# Side-chain swaps in a minibinder against a bacterial alcohol dehydrogenase

The starting design is a 79-residue minibinder that rests a helix and a strand against its target, a bacterial alcohol dehydrogenase. All structures and binding outcomes here are inferred by computation, and none has been measured.

Target sequence: MIKHHSIMKTRAVRLYGKKDLRLEEFDLPQIREDEILAKVVSDSICMSSYKASSQGTDHKRIPDDVAENPIIIGHEFAGELLEVGPKWAHKFKSGDKFSIQPALYYEKGPVGILSAPGYSYKYIGGDATYVVIPNEVMEQDCLLPLDPPCWW

Starting binder sequence: QDPWILAALFLYDLMDEIFPDSDDDMTAHMIKDDKEITIKIYSSSPSKIKKIRDFLEKNKKYLVDSEDKKVIIEIENKN

Here is the predicted structure of the unmutated complex.
């Protein structure tokens, strides 16, 4: 019998600095009770993400320590939830389709209130196969339901 | 390994080549299923669409027949 593991390898485009994008495979952390594991199904490669990658740490949403702690680029994406931490199980379930509002306005994020998935986070961005959705995305009502016939 | 993530990296290189300082906009929308990867490229610049096609032709090894999946590319002017 083979069980699904809560530990998942992801493959992602990570930003290490100005124009320093690298394709890498690595383990996602086990989700916390307030997090959600998801797979990415669609991704938009846009000029905003390109400009952020070009600016590196000069960009207001990119953390200053990105050379040591690279982020996953890509702020417009959609996918499917795989494992929902118990804090959010009353609202979301495995198999739900989602999109992300990247402007969280979450004061305690990695770059403060400007923090956004696809700019500021080590384990969530659109240019990845699997992501961990941090608690603040759900707290700020930025994990949006998606009906598959409507894709952007 | 996953051809659509490799395609993402390729598309950032394309943007750097063709749109580094432009007011023109480009978006590439990528969707993955079991058998194929669809990439729809939208640009607001008719003049840049020719450059995008030329770049894709020079670099098609990253987008066509990567691994066992078919890669479908569509380019549209979005004005």
């Amino acid at each position: 019998m083979i069980k699904h593991h809560s530990i998942m390898k992801t493959r992602a485009v990570r930003l290490y600095g100005k124009k320093d994008l690298r394709l890498e495979e690595f383990d996602l952390p086990q989700i916390r009770e307030d997090e959600i594991l998801a797979k990415v199904v669609s991704d938009s490669i846009c000029m905003s993400s390109y400009k952020a990658s070009s600016q590196g740490t000069d960009h207001k949403r990119i953390p200053d320590d990105v050379a040591e702690n690279p982020i996953i680029i890509g702020h417009e994406f959609a996918g499917e939830l795989l494992e929902v931490g118990p804090k959010w199980a009353h609202k979301f379930k495995s198999g739900d389709k989602f999109s992300i509002q990247p402007a969280l306005y979450y004061e305690k994020g990695p770059v403060g209130i400007l923090s956004a998935p696809g700019y500021s986070y080590k384990y969530i961005g659109g240019d990845a196969t699997y992501v961990v959705i941090p608690n603040e995305v759900m707290e700020q009502d930025c994990l949006l339901p998606l009906d598959p016939p409507c894709w952007w | 390994q996953d051809p659509w993530i490799l395609a993402a990296l390729f598309l950032y290189d394309l943007m750097d080549e063709i749109f580094p300082d432009s007011d023109d906009d480009m978006t590439a929308h990528m969707i993955k299923d079991d058998k194929e990867i669809t990439i729809k490229i939208y640009s607001s610049s008719p003049s840049k669409i020719k450059k995008i096609r030329d770049f894709l032709e020079k670099n098609k090894k990253y987008l066509v027949d990567s691994e066992d999946k078919k890669v479908i590319i569509e380019i549209e002017n979005k004005n």

The binder's first helix supplies most of the side-chain contacts. Near its beginning, Trp4 lies against target Val40 and Asp43, while Ile5, Leu6 and Leu9 cover a patch around target Leu21 and Leu23. Further along, Tyr12 hydrogen-bonds to target Asp127, Met15 nestles against target Ile45, Cys46, Met47 and Tyr50, and Asp16 forms a salt bridge with target Lys19.

The binder's first strand pairs with a target strand, its Ala28, Met30 and Lys32 making backbone hydrogen bonds to target Ile45, Asp43 and Val41, respectively.

Each trial makes one swap in the current lead, the best binder so far, which at first is the starting design. Scoring above the lead means being predicted to be a better binder.

## Trial 1: tryptophan 4 to glutamate

With glutamate at position 4, the design scores far below the current lead and is set aside. The tryptophan lies against target Val40 and Asp43, whereas glutamate only grazes target Thr129. Losing the broad aromatic surface is the likely cost, and a negative charge near target Asp43 may add to it.

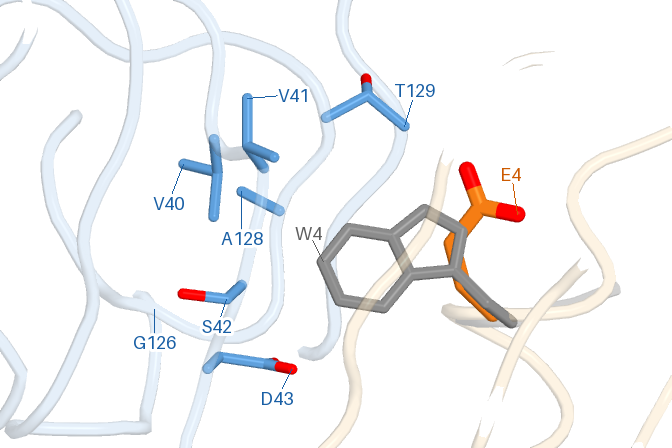
Tryptophan 4 (gray, old) to glutamate (orange, new), with target residues including Val40, Asp43 and Thr129 in blue. The close-ups each come from a single predicted structure, whose polar contacts are dashed; the discussion ignores those that don't recur across predictions.

## Trial 2: tyrosine 62 to glutamate

Glutamate at position 62 scores above the current lead and is carried forward. This site is on the binder's second helix, where neither side chain keeps contact with the target. Elsewhere, binder Trp4 gains contact with target Val41 and a hydrogen bond to the backbone of target Ala128, while binder Leu9 leaves target Val13. A better-seated Trp4 may help, but the contacts do not show how a distant swap would cause it.

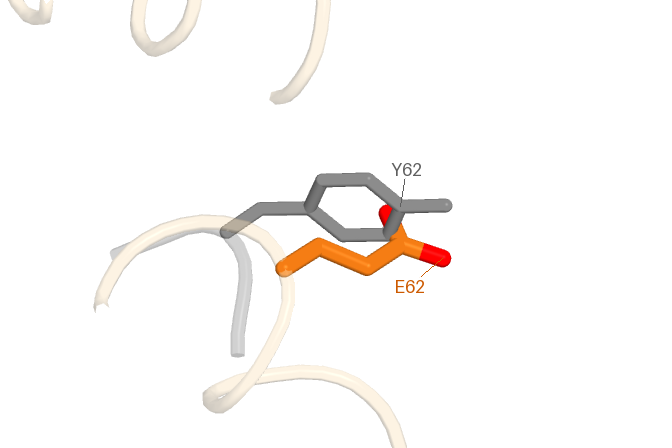
Tyrosine 62 to glutamate, with no target residue near enough to draw.

## Trial 3: methionine 30 to isoleucine

Isoleucine at position 30 scores far below the current lead, so methionine stays. Both residues touch target Ile45 and make the backbone hydrogen bond to target Asp43. However, binder Trp4 loses target Val41 and Ser42, along with its bond to Ala128. Isoleucine branches close to the backbone and may fit less easily than flexible methionine, shifting the helix.

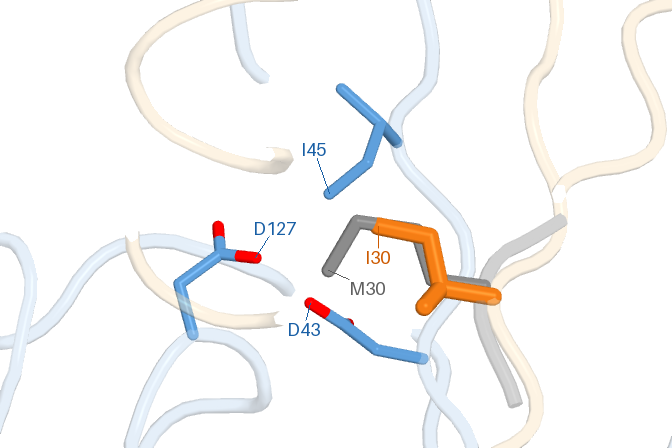
Methionine 30 to isoleucine, beside target Asp43, Ile45 and Asp127.

## Trial 4: alanine 28 to tryptophan

This swap to tryptophan is dropped, scoring far below the current lead. Alanine sits in the paired strand, its backbone bonded to that of target Ile45. The variant cannot be placed reliably, so its contacts are unknown. One plausible reading is that so large a ring has no room where the strands meet.

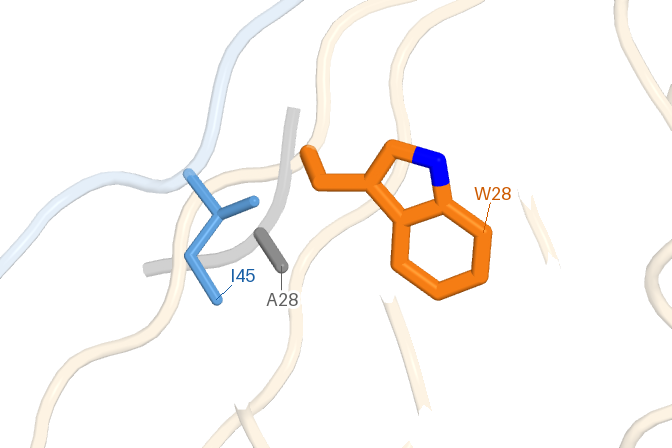
Alanine 28 to tryptophan, with target Ile45.

## Trial 5: methionine 15 to arginine

Placing arginine at position 15 gives a design that scores far below the current lead. Arginine still reaches target Met47 and Tyr50 but gives up Ile45 and Cys46, and binder Trp4 loses part of its hold too. This largely nonpolar patch probably suits methionine because a charged group is costly to withdraw from water.

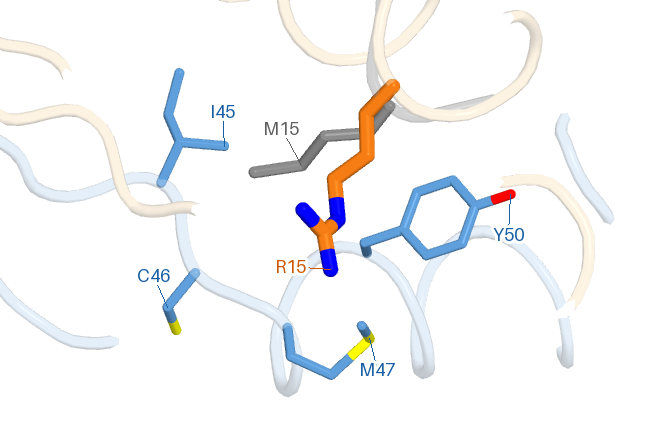
Methionine 15 to arginine, among target Ile45, Cys46, Met47 and Tyr50.

## Trial 6: aspartate 2 to serine

Serine at position 2 scores below the current lead and is not kept. From the loop before the first helix, aspartate forms a salt bridge with target Arg11. Serine still touches that arginine but has no charge to pair with it, which suggests that the salt bridge adds something beyond simple contact.

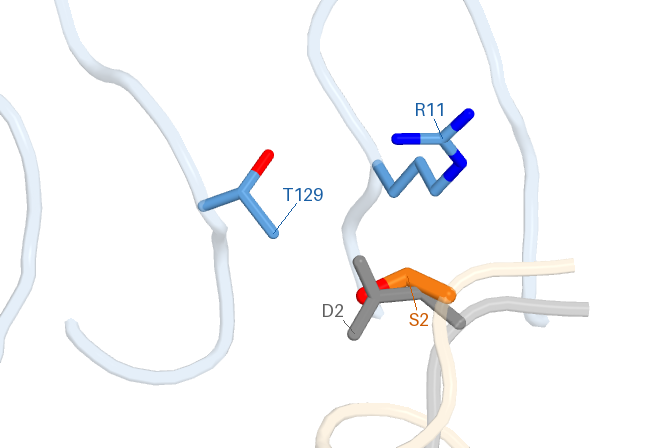
Aspartate 2 to serine, near target Arg11 and Thr129.

## Trial 7: isoleucine 5 to methionine

The design with methionine at position 5 scores below the current lead. Isoleucine touches target Arg11, Ala12, Leu23, Ala128 and Thr129, of which methionine retains only Arg11 and Leu23. Binder Trp4 also loses its hydrogen bond to target Ala128. Both side chains are hydrophobic, so the compact, branched shape seems to be what matters.

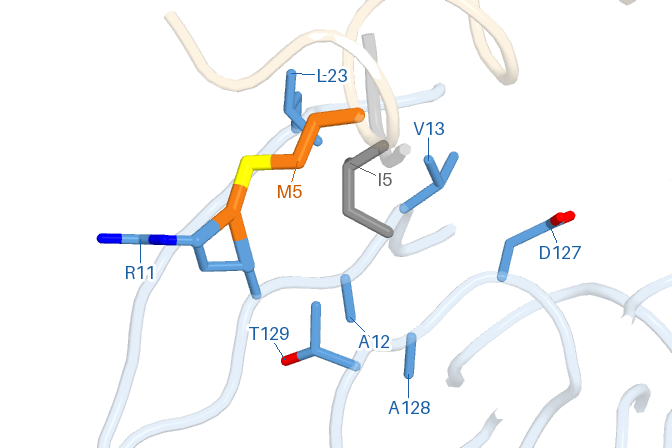
Isoleucine 5 to methionine, with target residues including Arg11, Ala12, Leu23, Ala128 and Thr129.

## Trial 8: glutamate 67 to aspartate

Shortened to aspartate at position 67, the binder scores below the current lead. Neither version of this loop residue has a lasting contact with the target. The hydrogen bond from binder Trp4 to target Ala128 disappears, but the contacts offer no direct link between the swap and the result.

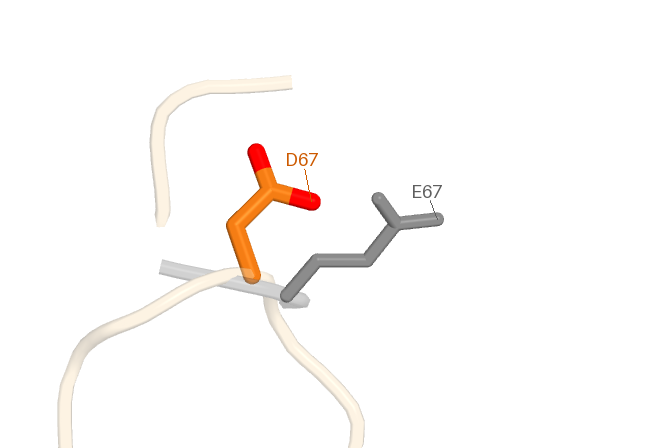
Glutamate 67 to aspartate, with no target residue within drawing range.

## Trial 9: lysine 32 to arginine

Arginine at position 32 scores above the current lead and joins Glu62 in the design carried forward. Like lysine, it touches target Val41 and pairs with its backbone. It adds hydrogen bonds to the backbones of target Val40 and Thr129, and rests against Thr129. Binder Trp4 now reaches target Thr129 as well, and binder Ile31 meets target Trp152. Arginine's flat guanidinium group can donate hydrogen bonds in several directions, which probably lets it bridge backbone carbonyls that lysine misses.

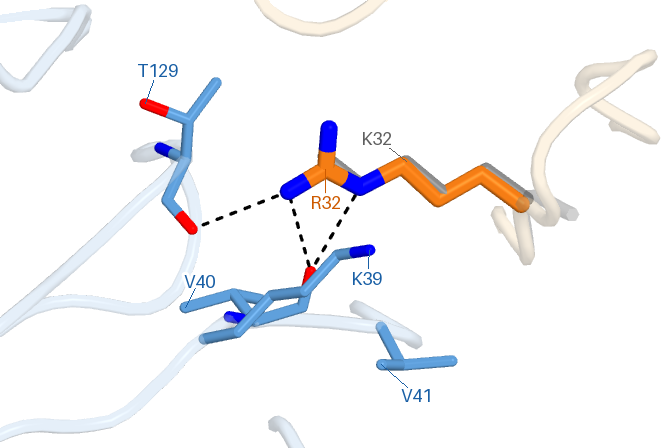
Lysine 32 to arginine, beside target Lys39, Val40, Val41 and Thr129.

## Trial 10: methionine 30 to isoleucine, alongside Arg32

Isoleucine at position 30 again scores far below the current lead. Its own contacts with target Asp43 and Ile45 match methionine's, yet binder Trp4 once more loses target Val41 and Ser42, and binder Asp2 no longer rests against target Arg11. The repetition supports an indirect effect on how the helix sits.

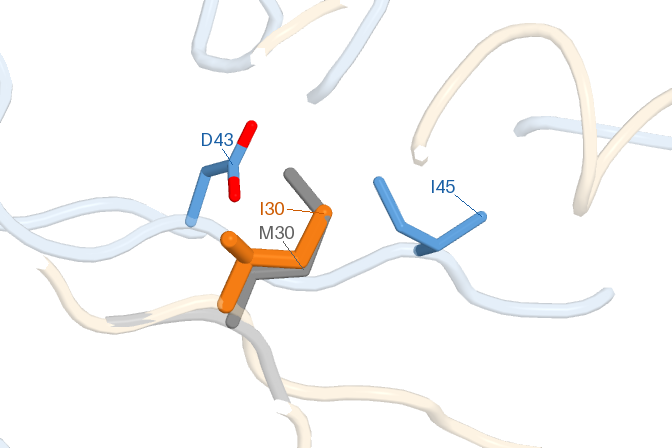
Methionine 30 to isoleucine, next to target Asp43 and Ile45.

## Trial 11: phenylalanine 19 to tyrosine

Tyrosine in this loop position scores below the current lead, so phenylalanine remains. Phenylalanine touches only target Met47, while tyrosine also reaches Tyr50 and Lys51. The longer contact list does not explain the result. Perhaps the added hydroxyl gives up some water without finding a hydrogen-bond partner.

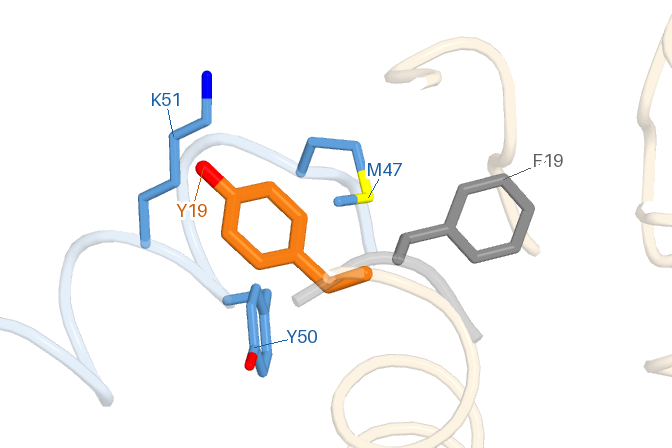
Phenylalanine 19 to tyrosine, with target Met47, Tyr50 and Lys51.

## Trial 12: aspartate 24 to glutamate

Glutamate at position 24 scores about level with the current lead, which stays as it is. Neither side chain holds onto the target from this loop. The swap keeps the charge and adds only a methylene group, so a neutral result is reasonable.

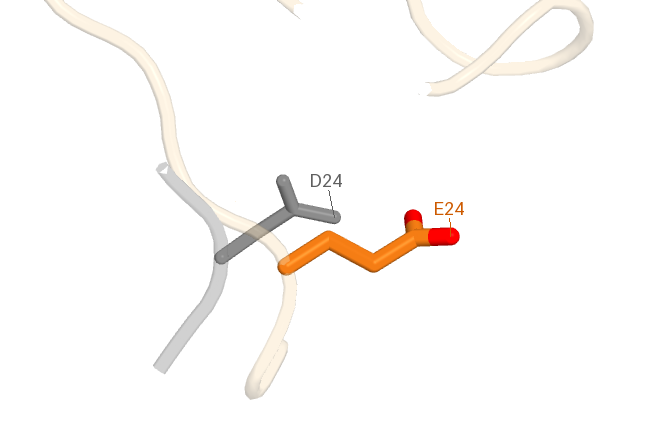
Aspartate 24 to glutamate, with no target residue close enough to show.

## Trial 13: leucine 6 to histidine

With histidine at position 6, the design scores below the current lead. Leucine lies against target Leu23, but histidine only brushes it, and binder Leu9 loses that same partner. A polar ring appears to be a poorer match for this small cluster of leucines.

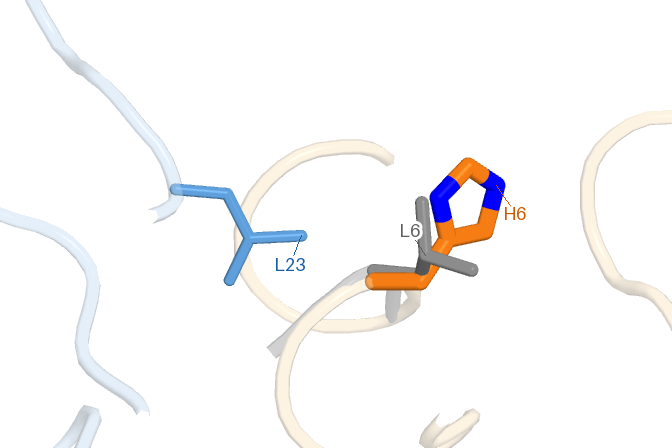
Leucine 6 to histidine, opposite target Leu23.

## Trial 14: tryptophan 4 to asparagine

Asparagine at position 4 scores far below the current lead. The tryptophan now spans target Val40 through Asp43, touches Thr129 and bonds to the Ala128 backbone, whereas asparagine keeps no stable contact. Binder Arg32 gains a salt bridge with target Asp43 but loses its bond to target Thr129. As with glutamate, a smaller polar side chain seems unable to replace the indole ring.

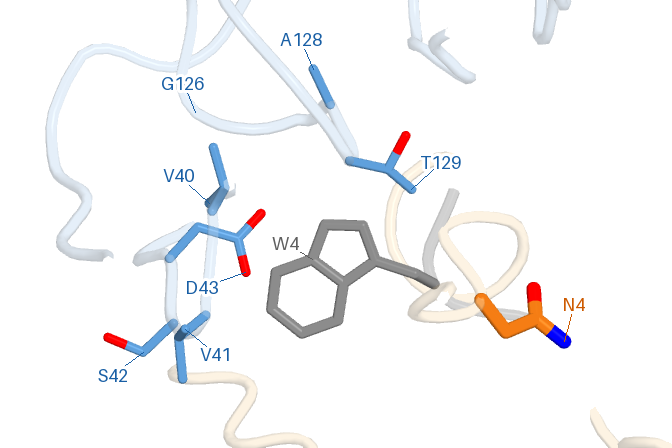
Tryptophan 4 to asparagine, with target Val40 through Asp43, Gly126, Ala128 and Thr129.

## Trial 15: histidine 29 to serine

The swap to serine at position 29 scores below the current lead. From the paired strand, histidine hydrogen-bonds to target Ser44 and leans on target Trp152. Serine makes only glancing contact with target Asp43 and Ser44, and is probably too short to do either of histidine's jobs.

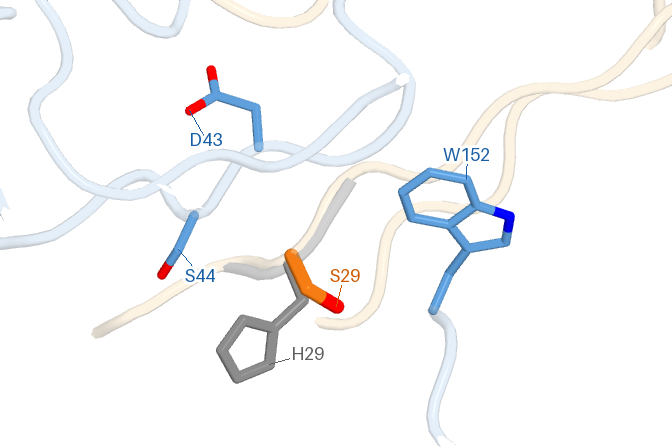
Histidine 29 to serine, near target Asp43, Ser44 and Trp152.

## Trial 16: aspartate 2 to glutamate

Lengthened to glutamate at position 2, the binder scores below the current lead. The charge is unchanged, yet the salt bridge and contact with target Arg11 vanish, and binder Trp4 loses target Val41, Thr129 and its bond to Ala128. Taken with the serine result, this suggests that the position needs both negative charge and a suitable reach.

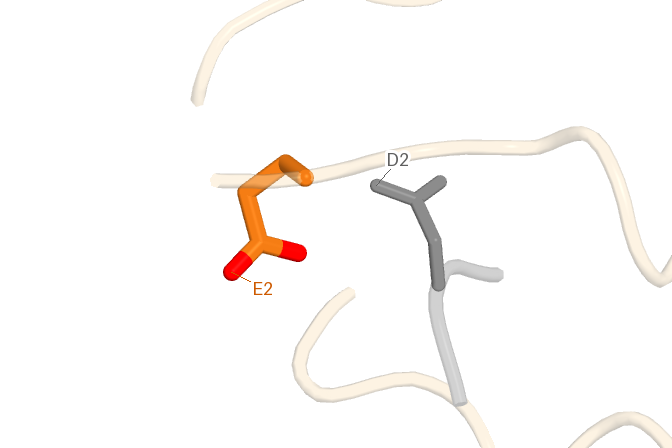
Aspartate 2 to glutamate, with the old binder overlaid on the new pose and no target residue near enough to draw.

## Trial 17: arginine 32 to leucine

Leucine at position 32 scores far below the current lead, so arginine stays. Backbone pairing with target Val41 survives, but the hydrogen bonds to target Val40 and Thr129 go, as does the packing against Val41 and Thr129. Leucine's side chain cannot donate hydrogen bonds, which fits the idea that those bonds also underlie arginine's advantage over lysine.

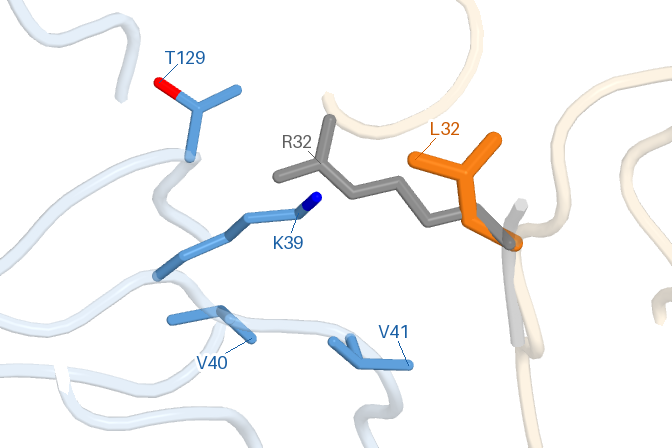
Arginine 32 to leucine, beside target Lys39, Val40, Val41 and Thr129.

## Trial 18: histidine 29 to aspartate

The variant with aspartate at position 29 scores below the current lead. It preserves the hydrogen bond to target Ser44 but loses target Trp152, while binder Asp2 and Trp4 also shed contacts. Serine and aspartate both miss target Trp152, so histidine's ring contact probably matters, although repulsion from target Asp43 could contribute here.

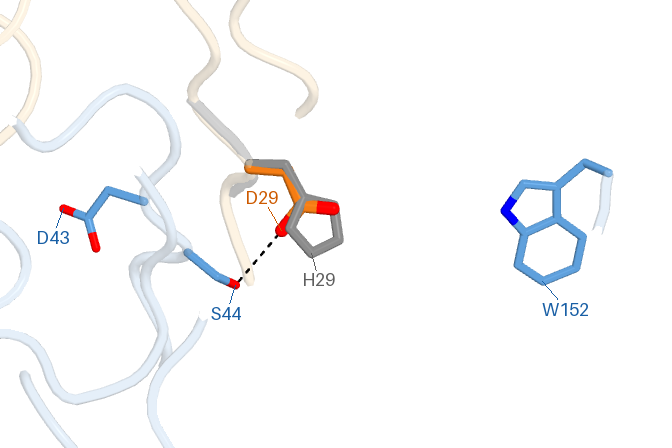
Histidine 29 to aspartate, with target Asp43, Ser44 and Trp152.

## Trial 19: aspartate 23 to glutamate

Glutamate at position 23 scores roughly the same as the current lead and is not adopted. Neither acidic side chain keeps a contact with the target, so the extra length apparently makes little difference in this loop.

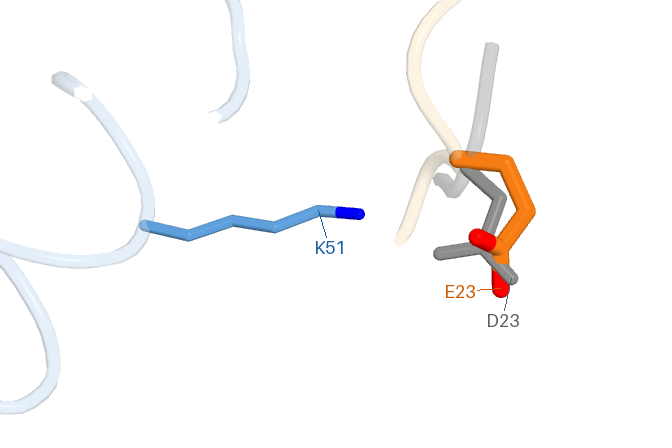
Aspartate 23 to glutamate, with target Lys51.

## The final design: tyrosine 62 to glutamate and lysine 32 to arginine

The best design overall comes from trial 9 and carries both retained swaps. It scores far above the starting design, and its interface is predicted with confidence.

Final binder sequence: QDPWILAALFLYDLMDEIFPDSDDDMTAHMIRDDKEITIKIYSSSPSKIKKIRDFLEKNKKELVDSEDKKVIIEIENKN

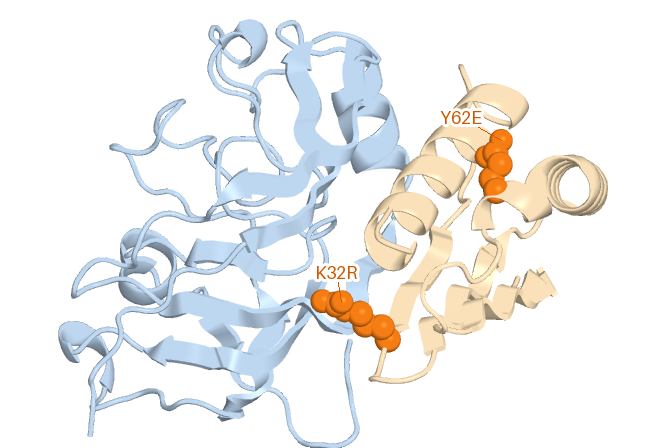
The whole final complex, with the target pale blue, the binder pale orange and the changed side chains, Glu62 and Arg32, as orange spheres.

## What this target wants from a binder

The predictions favor a largely hydrophobic helix face beside a strand that pairs with target Val41 through Ile45. On the binder's helix, they favor a large aromatic tryptophan at 4, branched isoleucine at 5, leucine at 6 and flexible, nonpolar methionine at 15. In the flanking loops, they prefer a short acid at 2 to meet target Arg11, and phenylalanine over tyrosine at 19. Binder Tyr12 and Asp16 also make polar contacts, though no trial tests them.

Along the binder's strand, the predicted preferences are small alanine at 28, histidine at 29 to reach target Ser44 and Trp152, unbranched methionine at 30, and arginine at 32 to bond with the target backbone. Away from the interface, glutamate is favored at 62 and 67 for reasons the contacts leave open.

The predictions argue against polar or charged replacements at binder positions 4, 6 and 15, great bulk at 28, branching near the backbone at 30, and a nonpolar side chain at 32. Even conservative swaps deserve a look across the whole interface, since several that score below the lead also loosen binder Trp4's modelled fit against the target.